The starting design is a 92-residue minibinder aimed at acylphosphatase from Niastella yeongjuensis.

Target: MEQTISITVIGLVQGVYYRQSTKEKALELGISGIVKNLPNGNVHILATGTAHQLDELVHWCKQGPPHAKVNSVNVEPMEKQVFMSFVIQRS

Starting design: MTLKELKEKLKKLVKEQFEKYKKGEIPFDPDLIMELFYEAVEKSNLSSKQKKKLKKKFKKYAFEIIGKYPPEETFEKYLEKIEELFEEEENQ

Predicted complex (target, then binder):
């Protein structure tokens, strides 16, 4: 029932509170996983949830928080991973 | 911890980032400031209502000022807003 996806958000997406906003949205939807900034300026998300929950998150990612300028959202299926909650990874 | 103690913790966290920025040790990172604010408020023993109120007000302000000021002025505005929010909360 639950699956894991990798989401890569491309655009002007760092420095606009994207990570915290993603965490808030993921917790609202009941999604577990991680979000982090990539050195190349993108945001990367690993998310585990139902297909419906993940579709909602991907849809939100295309907008992001105010002041984000999202150019594209790339989604790839992943081998299922279990996360205890949704966390921001800062390393 | 009291409202005053949480306020001072948040100001200290922001001041620490500001000093690192001024020394060239980190880039300007408003994402980190928001995340530190949320984490400190969530870990406090404030009521759920107070936590939600503080996070909502700080978030609204952070989005209002994003990109409008040089980094040094933005740090100072965060510190001023933290003082204001906790003063308002204490007076309720």
């Amino acid at each position: 029932m639950e699956q894991t996806i990798s989401i890569t958000v491309i655009g002007l997406v760092q420095g606009v509170y994207y990570r915290q906003s993603t965490k808030e949205k993921a917790l609202e939807l009941g999604i577990s996983g991680i979000v982090k900034n990539l050195p190349n300026g993108n945001v990367h998300i690993l998310a585990t949830g139902t297909a419906h929950q993940l579709d909602e998150l991907v849809h939100w990612c295309k907008q992001g928080p105010p002041h984000a300028k999202v150019n594209s959202v790339n989604v790839e299926p992943m081998e299922k991973q279990v996360f205890m909650s949704f966390v921001i990874q800062r390393s | 911890m009291t409202l005053k103690e949480l306020k001072e913790k948040l100001k200290k966290l922001v001041k620490e980032q500001f000093e690192k920025y001024k020394k060239g040790e980190i880039p300007f990172d408003p994402d980190l400031i928001m995340e530190l604010f949320y984490e400190a408020v969530e870990k406090s023993n404030l009521s759920s209502k107070q936590k939600k109120k503080l996070k909502k007000k700080f978030k609204k302000y952070a989005f209002e000022i994003i990109g409008k000021y040089p980094p040094e002025e933005t740090f100072e505005k965060y510190l001023e807003k933290i003082e204001e929010l906790f003063e308002e909360e204490e007076n309720q």

The binder's second helix lies against the target's Gly15–Tyr17 loop and the helix that follows, and reaches Ile88 and Arg90. Its third helix, the next loop and its fourth helix gather around target Tyr17, with further contacts at target Pro65–His67. All structures and binding effects here are computed predictions, not experimental findings.

Each trial modifies the baseline, the best design so far, and is compared with it. Substituted residues belong to the binder, and the partners they touch belong to the target.

## Trial 1

Leu32, in the second helix, rests against target Arg90. What consequence does Leu32→Val have for binding?

Prediction: Binding becomes stronger, and Val32 joins the baseline. The smaller valine only grazes Arg19 and Arg90, so the contacts do not explain the gain.

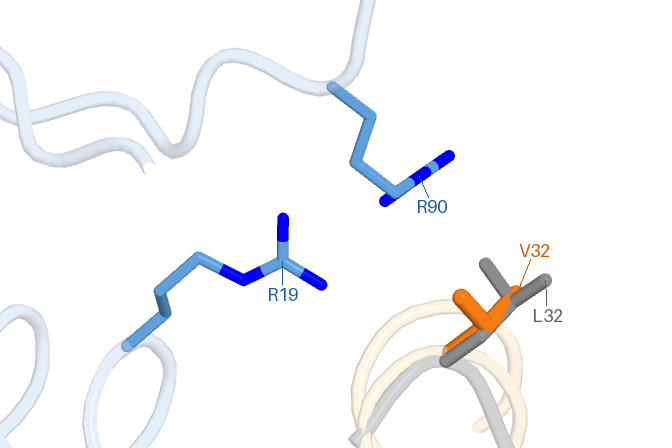
Leu32→Val near Arg19 and Arg90, with the old side chain gray, the new one orange and target residues blue. Only one of the repeated predictions is pictured each time, with dashes for its possible hydrogen bonds; the description keeps to bonds found in a majority of the models.

## Trial 2

Loop residue Asp29 grazes target Arg19, second-helix Glu39 forms a salt bridge with Arg90, and fourth-helix Tyr78 hydrogen-bonds to Tyr17. What is the expected effect of Asp29→Asn, Glu39→Arg and Tyr78→Gln?

Prediction: They greatly diminish binding, leaving no reliable bound arrangement. Removing acids and adding a positive charge near target arginines is a plausible cause, though no substitution is isolated.

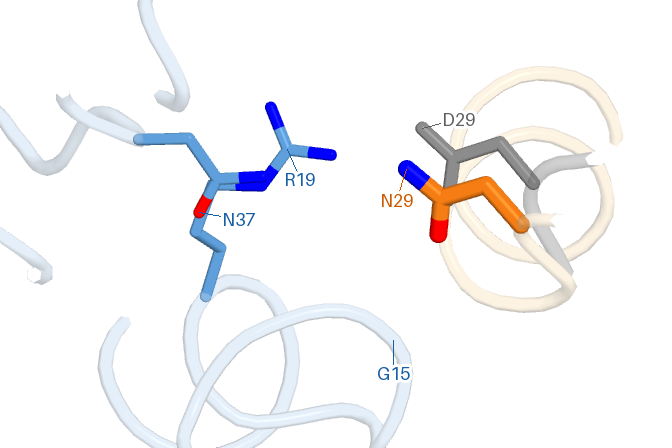
Asp29→Asn near target Gly15, Arg19 and Asn37.

## Trial 3

Second-helix Pro30 touches target Tyr17, while Glu35 lies against Arg19 and Ile88 and forms salt bridges with Arg19 and Arg90. Third-helix Lys59 pairs with Glu24. Is the variant with Pro30→Phe, Glu35→Trp and Lys59→Ala an improvement or a regression?

Prediction: A large regression, with no dependable placement on the target. Lost charge pairs and added bulk could both contribute.

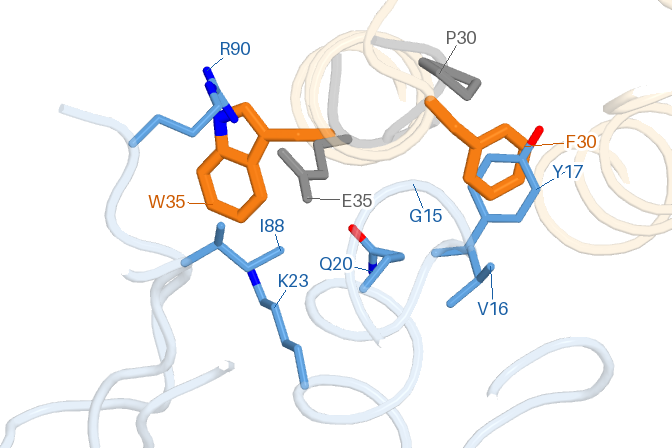
Glu35→Trp and Pro30→Phe, laid onto the earlier design's pose, near target Tyr17, Ile88 and Arg90.

## Trial 4

Second-helix Tyr38 covers target Gln20 and Glu24, hydrogen-bonding to the latter. In the third helix, Lys59 pairs with Glu24 and Ala62 touches Tyr17. What do Tyr38→Thr, Lys59→Asn and Ala62→Phe do to binding?

Prediction: It becomes much weaker. Thr38 keeps only Gln20, Asn59 hydrogen-bonds to Tyr17 instead, and Phe62 makes little contact. Abandoning Glu24 may be costly, and binder Pro30, Met34 and Glu35 also lose some packing.

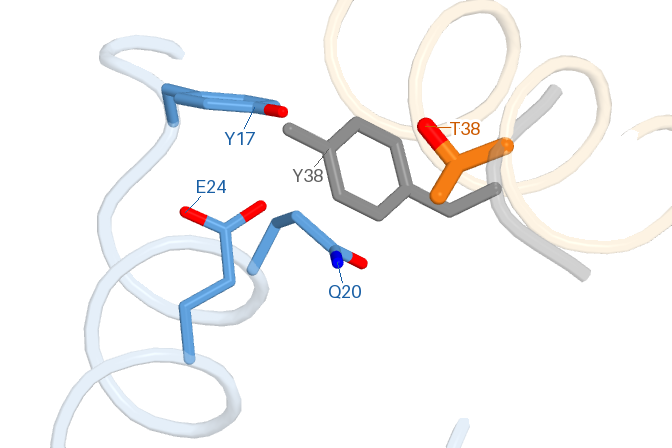
Tyr38→Thr near target Tyr17, Gln20 and Glu24.

## Trial 5

Asp31, early in the second helix, touches target Gly15 and hydrogen-bonds to the backbone of Gly15, Val16 and Tyr17. What effect is expected from Asp31→Ser?

Prediction: It diminishes binding. Serine touches Tyr17 and keeps the Val16 and Tyr17 bonds but loses Gly15. A neutral hydroxyl probably suits this run of backbone NH groups less well than a branched, negative carboxylate.

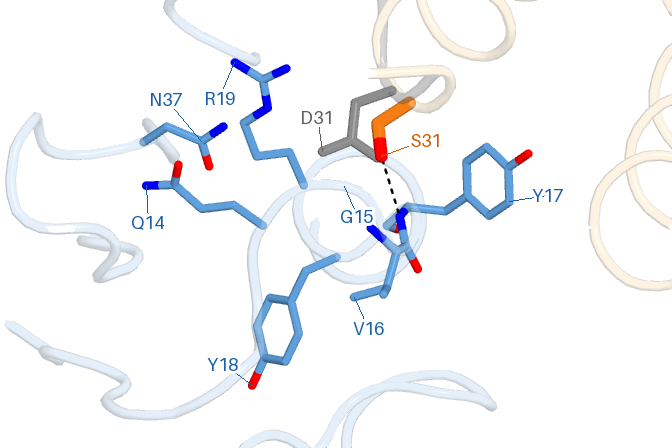
Asp31→Ser beside target Gly15, Val16 and Tyr17.

## Trial 6

Pro30 rests on target Tyr17, and Glu35 bridges Arg19 and Arg90. Do Pro30→Ala and Glu35→Gly together make an improvement or a regression?

Prediction: A large regression, with no convincing complex. Glycine removes the bridging charge and tends to destabilize helices, though losing the proline may also matter.

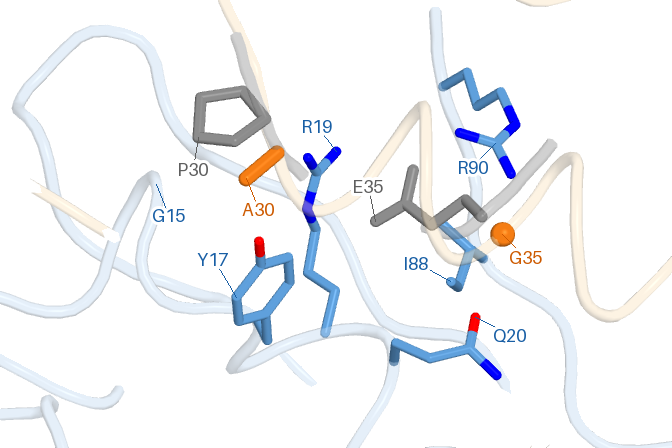
Glu35→Gly and Pro30→Ala near target Tyr17, Arg19 and Arg90.

## Trial 7

Glu35 reaches both target arginines and lies against Ile88. What consequence does Glu35→Asp have on its own?

Prediction: Binding becomes much weaker, and the binder has no reliable placement. Aspartate keeps the charge but is one methylene shorter, suggesting that reach matters here.

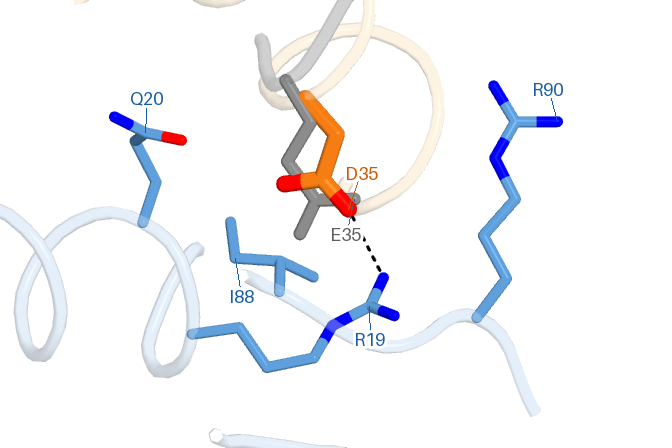
Glu35→Asp near target Arg19, Ile88 and Arg90.

## Trial 8

Val32 skims target Arg19 and Arg90, the salt-bridge partners of Glu35. How are Val32→Ile and Glu35→Ser expected to affect binding?

Prediction: They diminish it sharply. Ile32 meets Arg90, while Ser35 makes hydrogen bonds with Gln20 and Lys23. Binder Asp31 leaves Gly15 and Val16 for Arg19, suggesting that the helix slips without the glutamate.

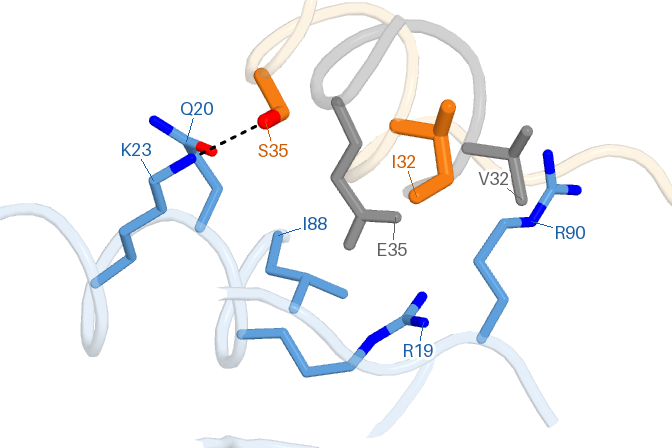
Glu35→Ser and Val32→Ile near target Arg19, Gln20, Lys23 and Arg90.

## Trial 9

Tyr38 lies across target Gln20 and Glu24 and hydrogen-bonds to Glu24, whereas third-helix Lys53 has no lasting target contact. Is the variant with Tyr38→Phe and Lys53→Arg an improvement or a regression?

Prediction: An improvement, and both substitutions enter the baseline. Phe38 keeps the packing without the hydrogen bond, so the hydroxyl appears dispensable. Arg53 makes no lasting contact either, but the credit cannot be divided.

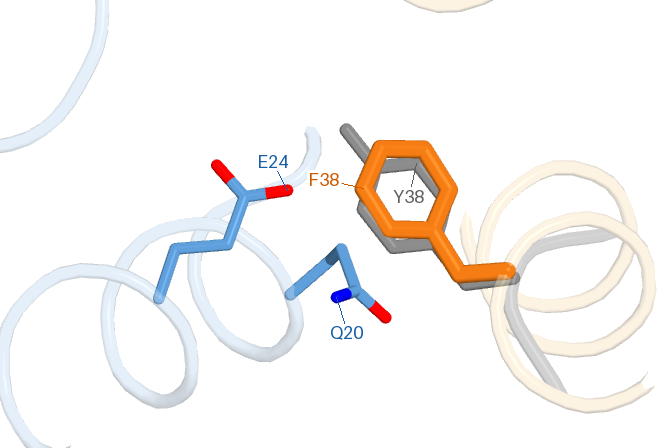
Tyr38→Phe beside target Gln20 and Glu24.

## Trial 10

Asp31 holds the target's loop backbone, Glu35 bridges its arginines, and Phe38 covers Gln20 and Glu24. What happens to binding with Asp31→Pro, Glu35→Leu and Phe38→Met?

Prediction: It becomes far weaker, with no trustworthy bound arrangement. Nonpolar side chains cannot reproduce the acids' hydrogen bonds and salt bridges, which probably accounts for much of the loss.

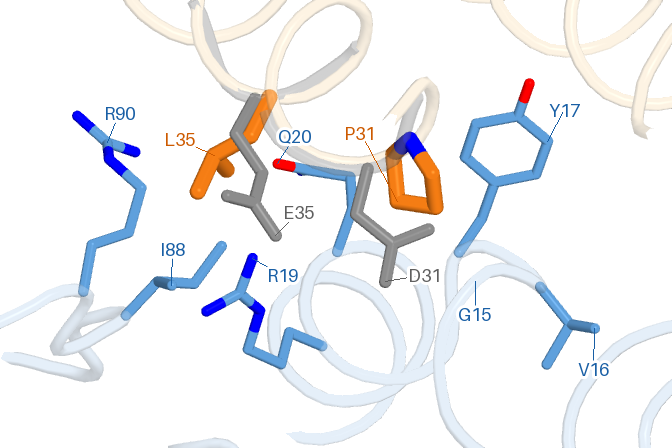
Asp31→Pro and Glu35→Leu, laid onto the earlier design's pose, near target Gly15, Tyr17, Arg19 and Arg90.

## Trial 11

Asp31 bonds to the target's Gly15–Tyr17 backbone, and Met34, a helical turn away, nestles against Tyr17 and Gln20. What is the expected effect of Asp31→Ser with Met34→Leu?

Prediction: They diminish binding. Leu34 keeps both partners, but Ser31 touches the loop without bonding to its backbone, and binder Pro30 loses Tyr17. Trial 5 points to the serine as the likelier cause.

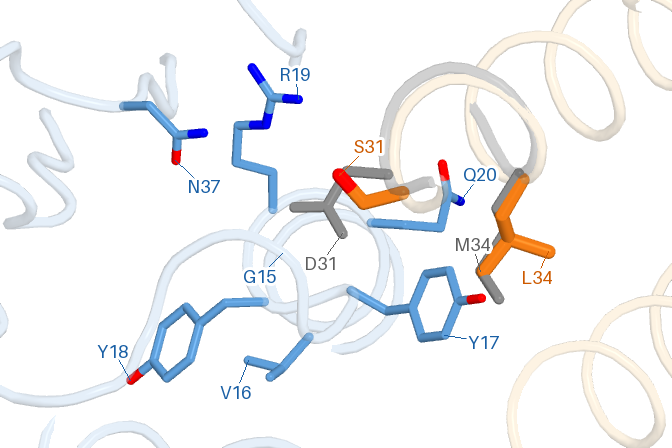
Asp31→Ser and Met34→Leu near target Gly15, Tyr17 and Gln20.

## Trial 12

Asp31 still hydrogen-bonds to target Gly15–Tyr17 in the baseline carrying Phe38 and Arg53. Is Asp31→Ser alone an improvement or a regression here?

Prediction: A regression. Serine merely rests on Tyr17, and binder Pro30 again loses that residue. The aspartate seems to help seat this end of the helix.

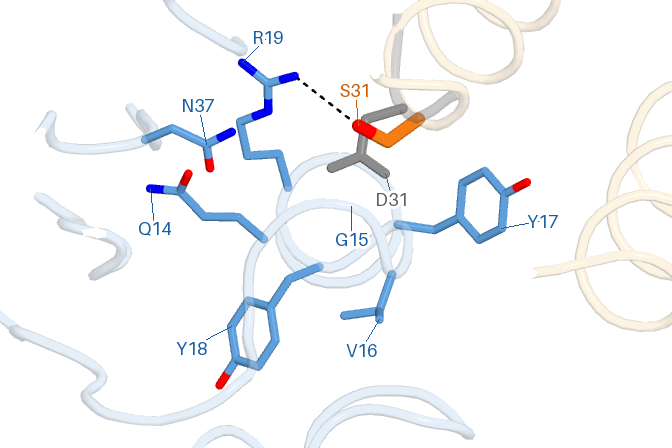
Asp31→Ser beside target Gly15, Val16 and Tyr17.

## Trial 13

Pro30 touches target Tyr17, and Glu39 pairs with Arg90. What consequence do Pro30→Leu and Glu39→Ser have for binding?

Prediction: It becomes much weaker, and no credible complex emerges. Losing either the rigid proline or the salt bridge could be responsible.

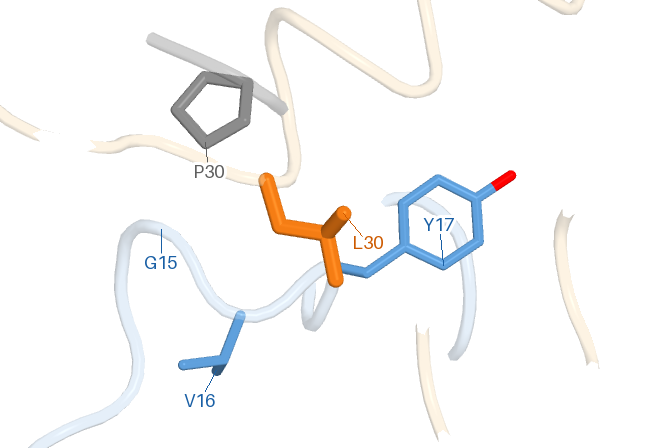
Pro30→Leu near target Gly15, Val16 and Tyr17.

## Trial 14

Met34 sits against target Tyr17 and Gln20. What is the expected effect of Met34→Leu by itself?

Prediction: Essentially none, so the baseline keeps methionine. Leucine, similarly sized and nonpolar, touches the same residues, and binder Ala62 gains a backbone hydrogen bond with Tyr17 without evident benefit. This supports blaming the serine in trial 11.

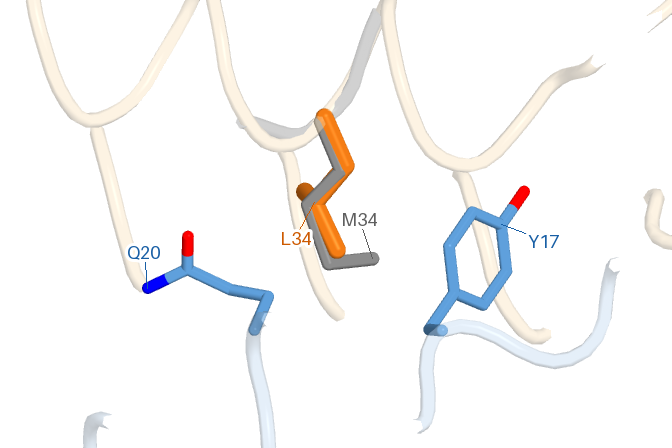
Met34→Leu beside target Tyr17 and Gln20.

## Trial 15

Met34 offers target Tyr17 and Gln20 a flexible, nonpolar surface. Is Met34→Arg an improvement or a regression?

Prediction: A large regression, with no dependable placement. A long, charged side chain probably fits poorly where methionine and leucine both pack.

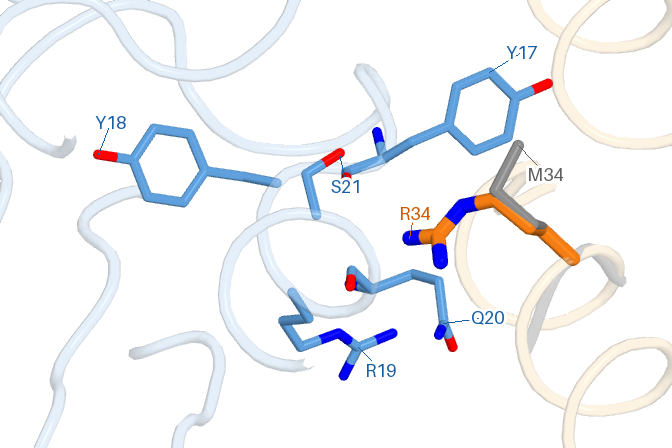
Met34→Arg, laid onto the earlier design's pose, near target Tyr17, Arg19 and Gln20.

## Trial 16

Asp31 grips the target's loop backbone, third-helix Phe63 touches Tyr17, Pro65 and Pro66, and Tyr78 hydrogen-bonds to Tyr17. What do Asp31→Ser, Phe63→Tyr and Tyr78→Phe do to binding?

Prediction: It becomes weaker. Tyr63 touches Tyr17, Pro66 and His67 and hydrogen-bonds to Ser21, while Phe78 only brushes Tyr17. Ser31 again lacks the backbone bonds, which could suffice to explain the loss.

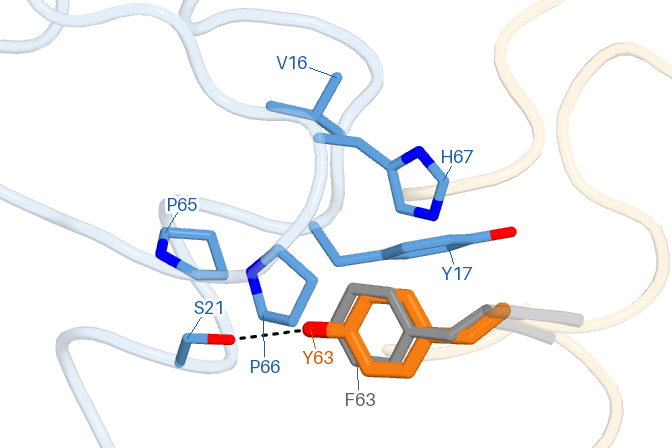
Phe63→Tyr near target Tyr17, Ser21, Pro66 and His67.

## Trial 17

Asp31 bonds to target Gly15–Tyr17, Glu35 pairs with Arg19 and Arg90, and Phe38 covers Gln20 and Glu24. What effect is expected from Asp31→Phe, Glu35→Lys and Phe38→Tyr?

Prediction: They greatly diminish binding, leaving no reliable complex. Earlier baselines tolerate Tyr38, so the likelier causes are a bulky ring against the loop and a positive charge facing the arginines.

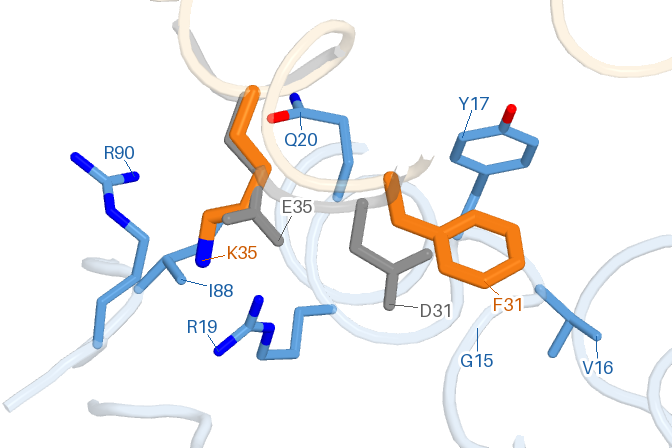
Asp31→Phe and Glu35→Lys, laid onto the earlier design's pose, near target Gly15, Tyr17, Arg19 and Arg90.

## Trial 18

Phe63 touches target Tyr17, Pro65 and Pro66, loop residue Ile66 touches Val16, Tyr17 and His67, and Tyr78 hydrogen-bonds to Tyr17. Is the variant with Phe63→Tyr, Ile66→Leu and Tyr78→Phe an improvement or a regression?

Prediction: An improvement, and all three enter the baseline. Tyr63 rests on Tyr17 and Pro66 and hydrogen-bonds to Ser21, Leu66 keeps isoleucine's partners, and Phe78 grazes Tyr17. The Ser21 bond may help, though no substitution is isolated. Unlike trial 16, this variant retains binder Asp31, which gives up only its Gly15 bond.

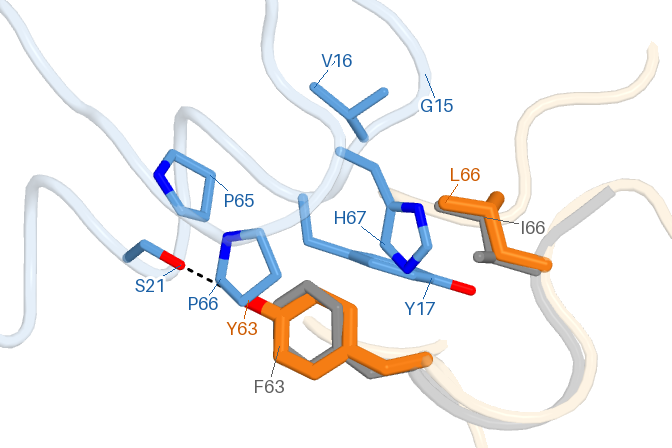
Phe63→Tyr and Ile66→Leu near target Val16, Tyr17, Ser21 and His67.

## Trial 19

Phe38 lies on target Gln20 and Glu24, and Glu39 pairs with Arg90. What consequence do Phe38→Tyr and Glu39→Leu have for binding?

Prediction: It becomes far weaker, with no convincing bound arrangement. Since earlier baselines accommodate Tyr38, the lost salt bridge is the main suspect.

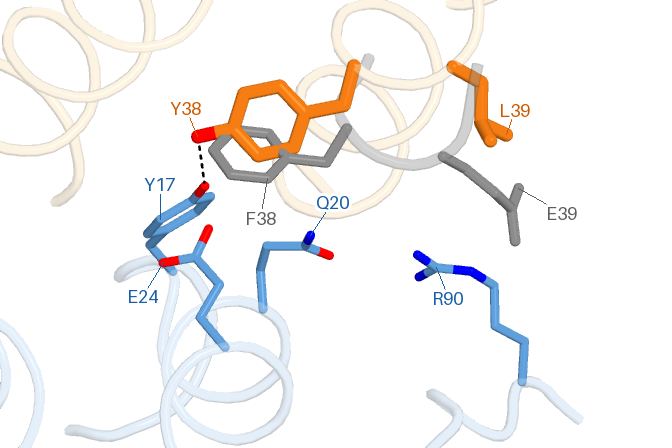
Phe38→Tyr and Glu39→Leu near target Gln20, Glu24 and Arg90.

## The final design

The best design comes from trial 18 and carries Leu32→Val, Tyr38→Phe, Lys53→Arg, Phe63→Tyr, Ile66→Leu and Tyr78→Phe. It is predicted to bind far better than the start, with a confidently modelled interface.

Final design: MTLKELKEKLKKLVKEQFEKYKKGEIPFDPDVIMELFFEAVEKSNLSSKQKKRLKKKFKKYAYEILGKYPPEETFEKFLEKIEELFEEEENQ

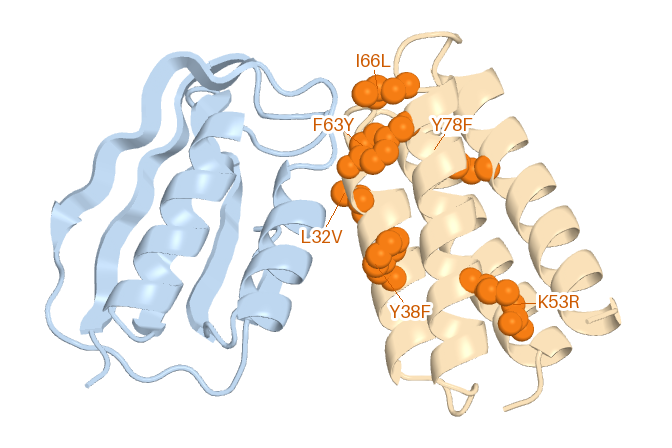
The final complex, with the target pale blue, the binder pale orange and side chains that differ from the start as orange spheres.

## What does this target want from a binder?

The predictions favor acids facing target Arg19 and Arg90. Binder position 35 needs glutamate's reach, since even aspartate fares badly. Glu39 also appears important, though it is never changed alone, and Asp29 pairs with Arg19 in the final model. Against the target's Gly15–Tyr17 backbone, position 31 favors aspartate over serine.

Around target Tyr17, the predictions favor close packing from binder Pro30, methionine or leucine at 34, Ala62, Tyr63 and Leu66, with Tyr63 also bonding to target Ser21. An aromatic ring at 38 and lysine at 59 suit the target's Gln20 and Glu24 patch, and valine is preferred to leucine at 32. The support for positions 30, 38, 59, 62, 63 and 66 comes only from combined substitutions.

The changes to avoid, on these predictions, are shortening, neutralizing or reversing the acids at 31, 35 and 39, and placing arginine at 34.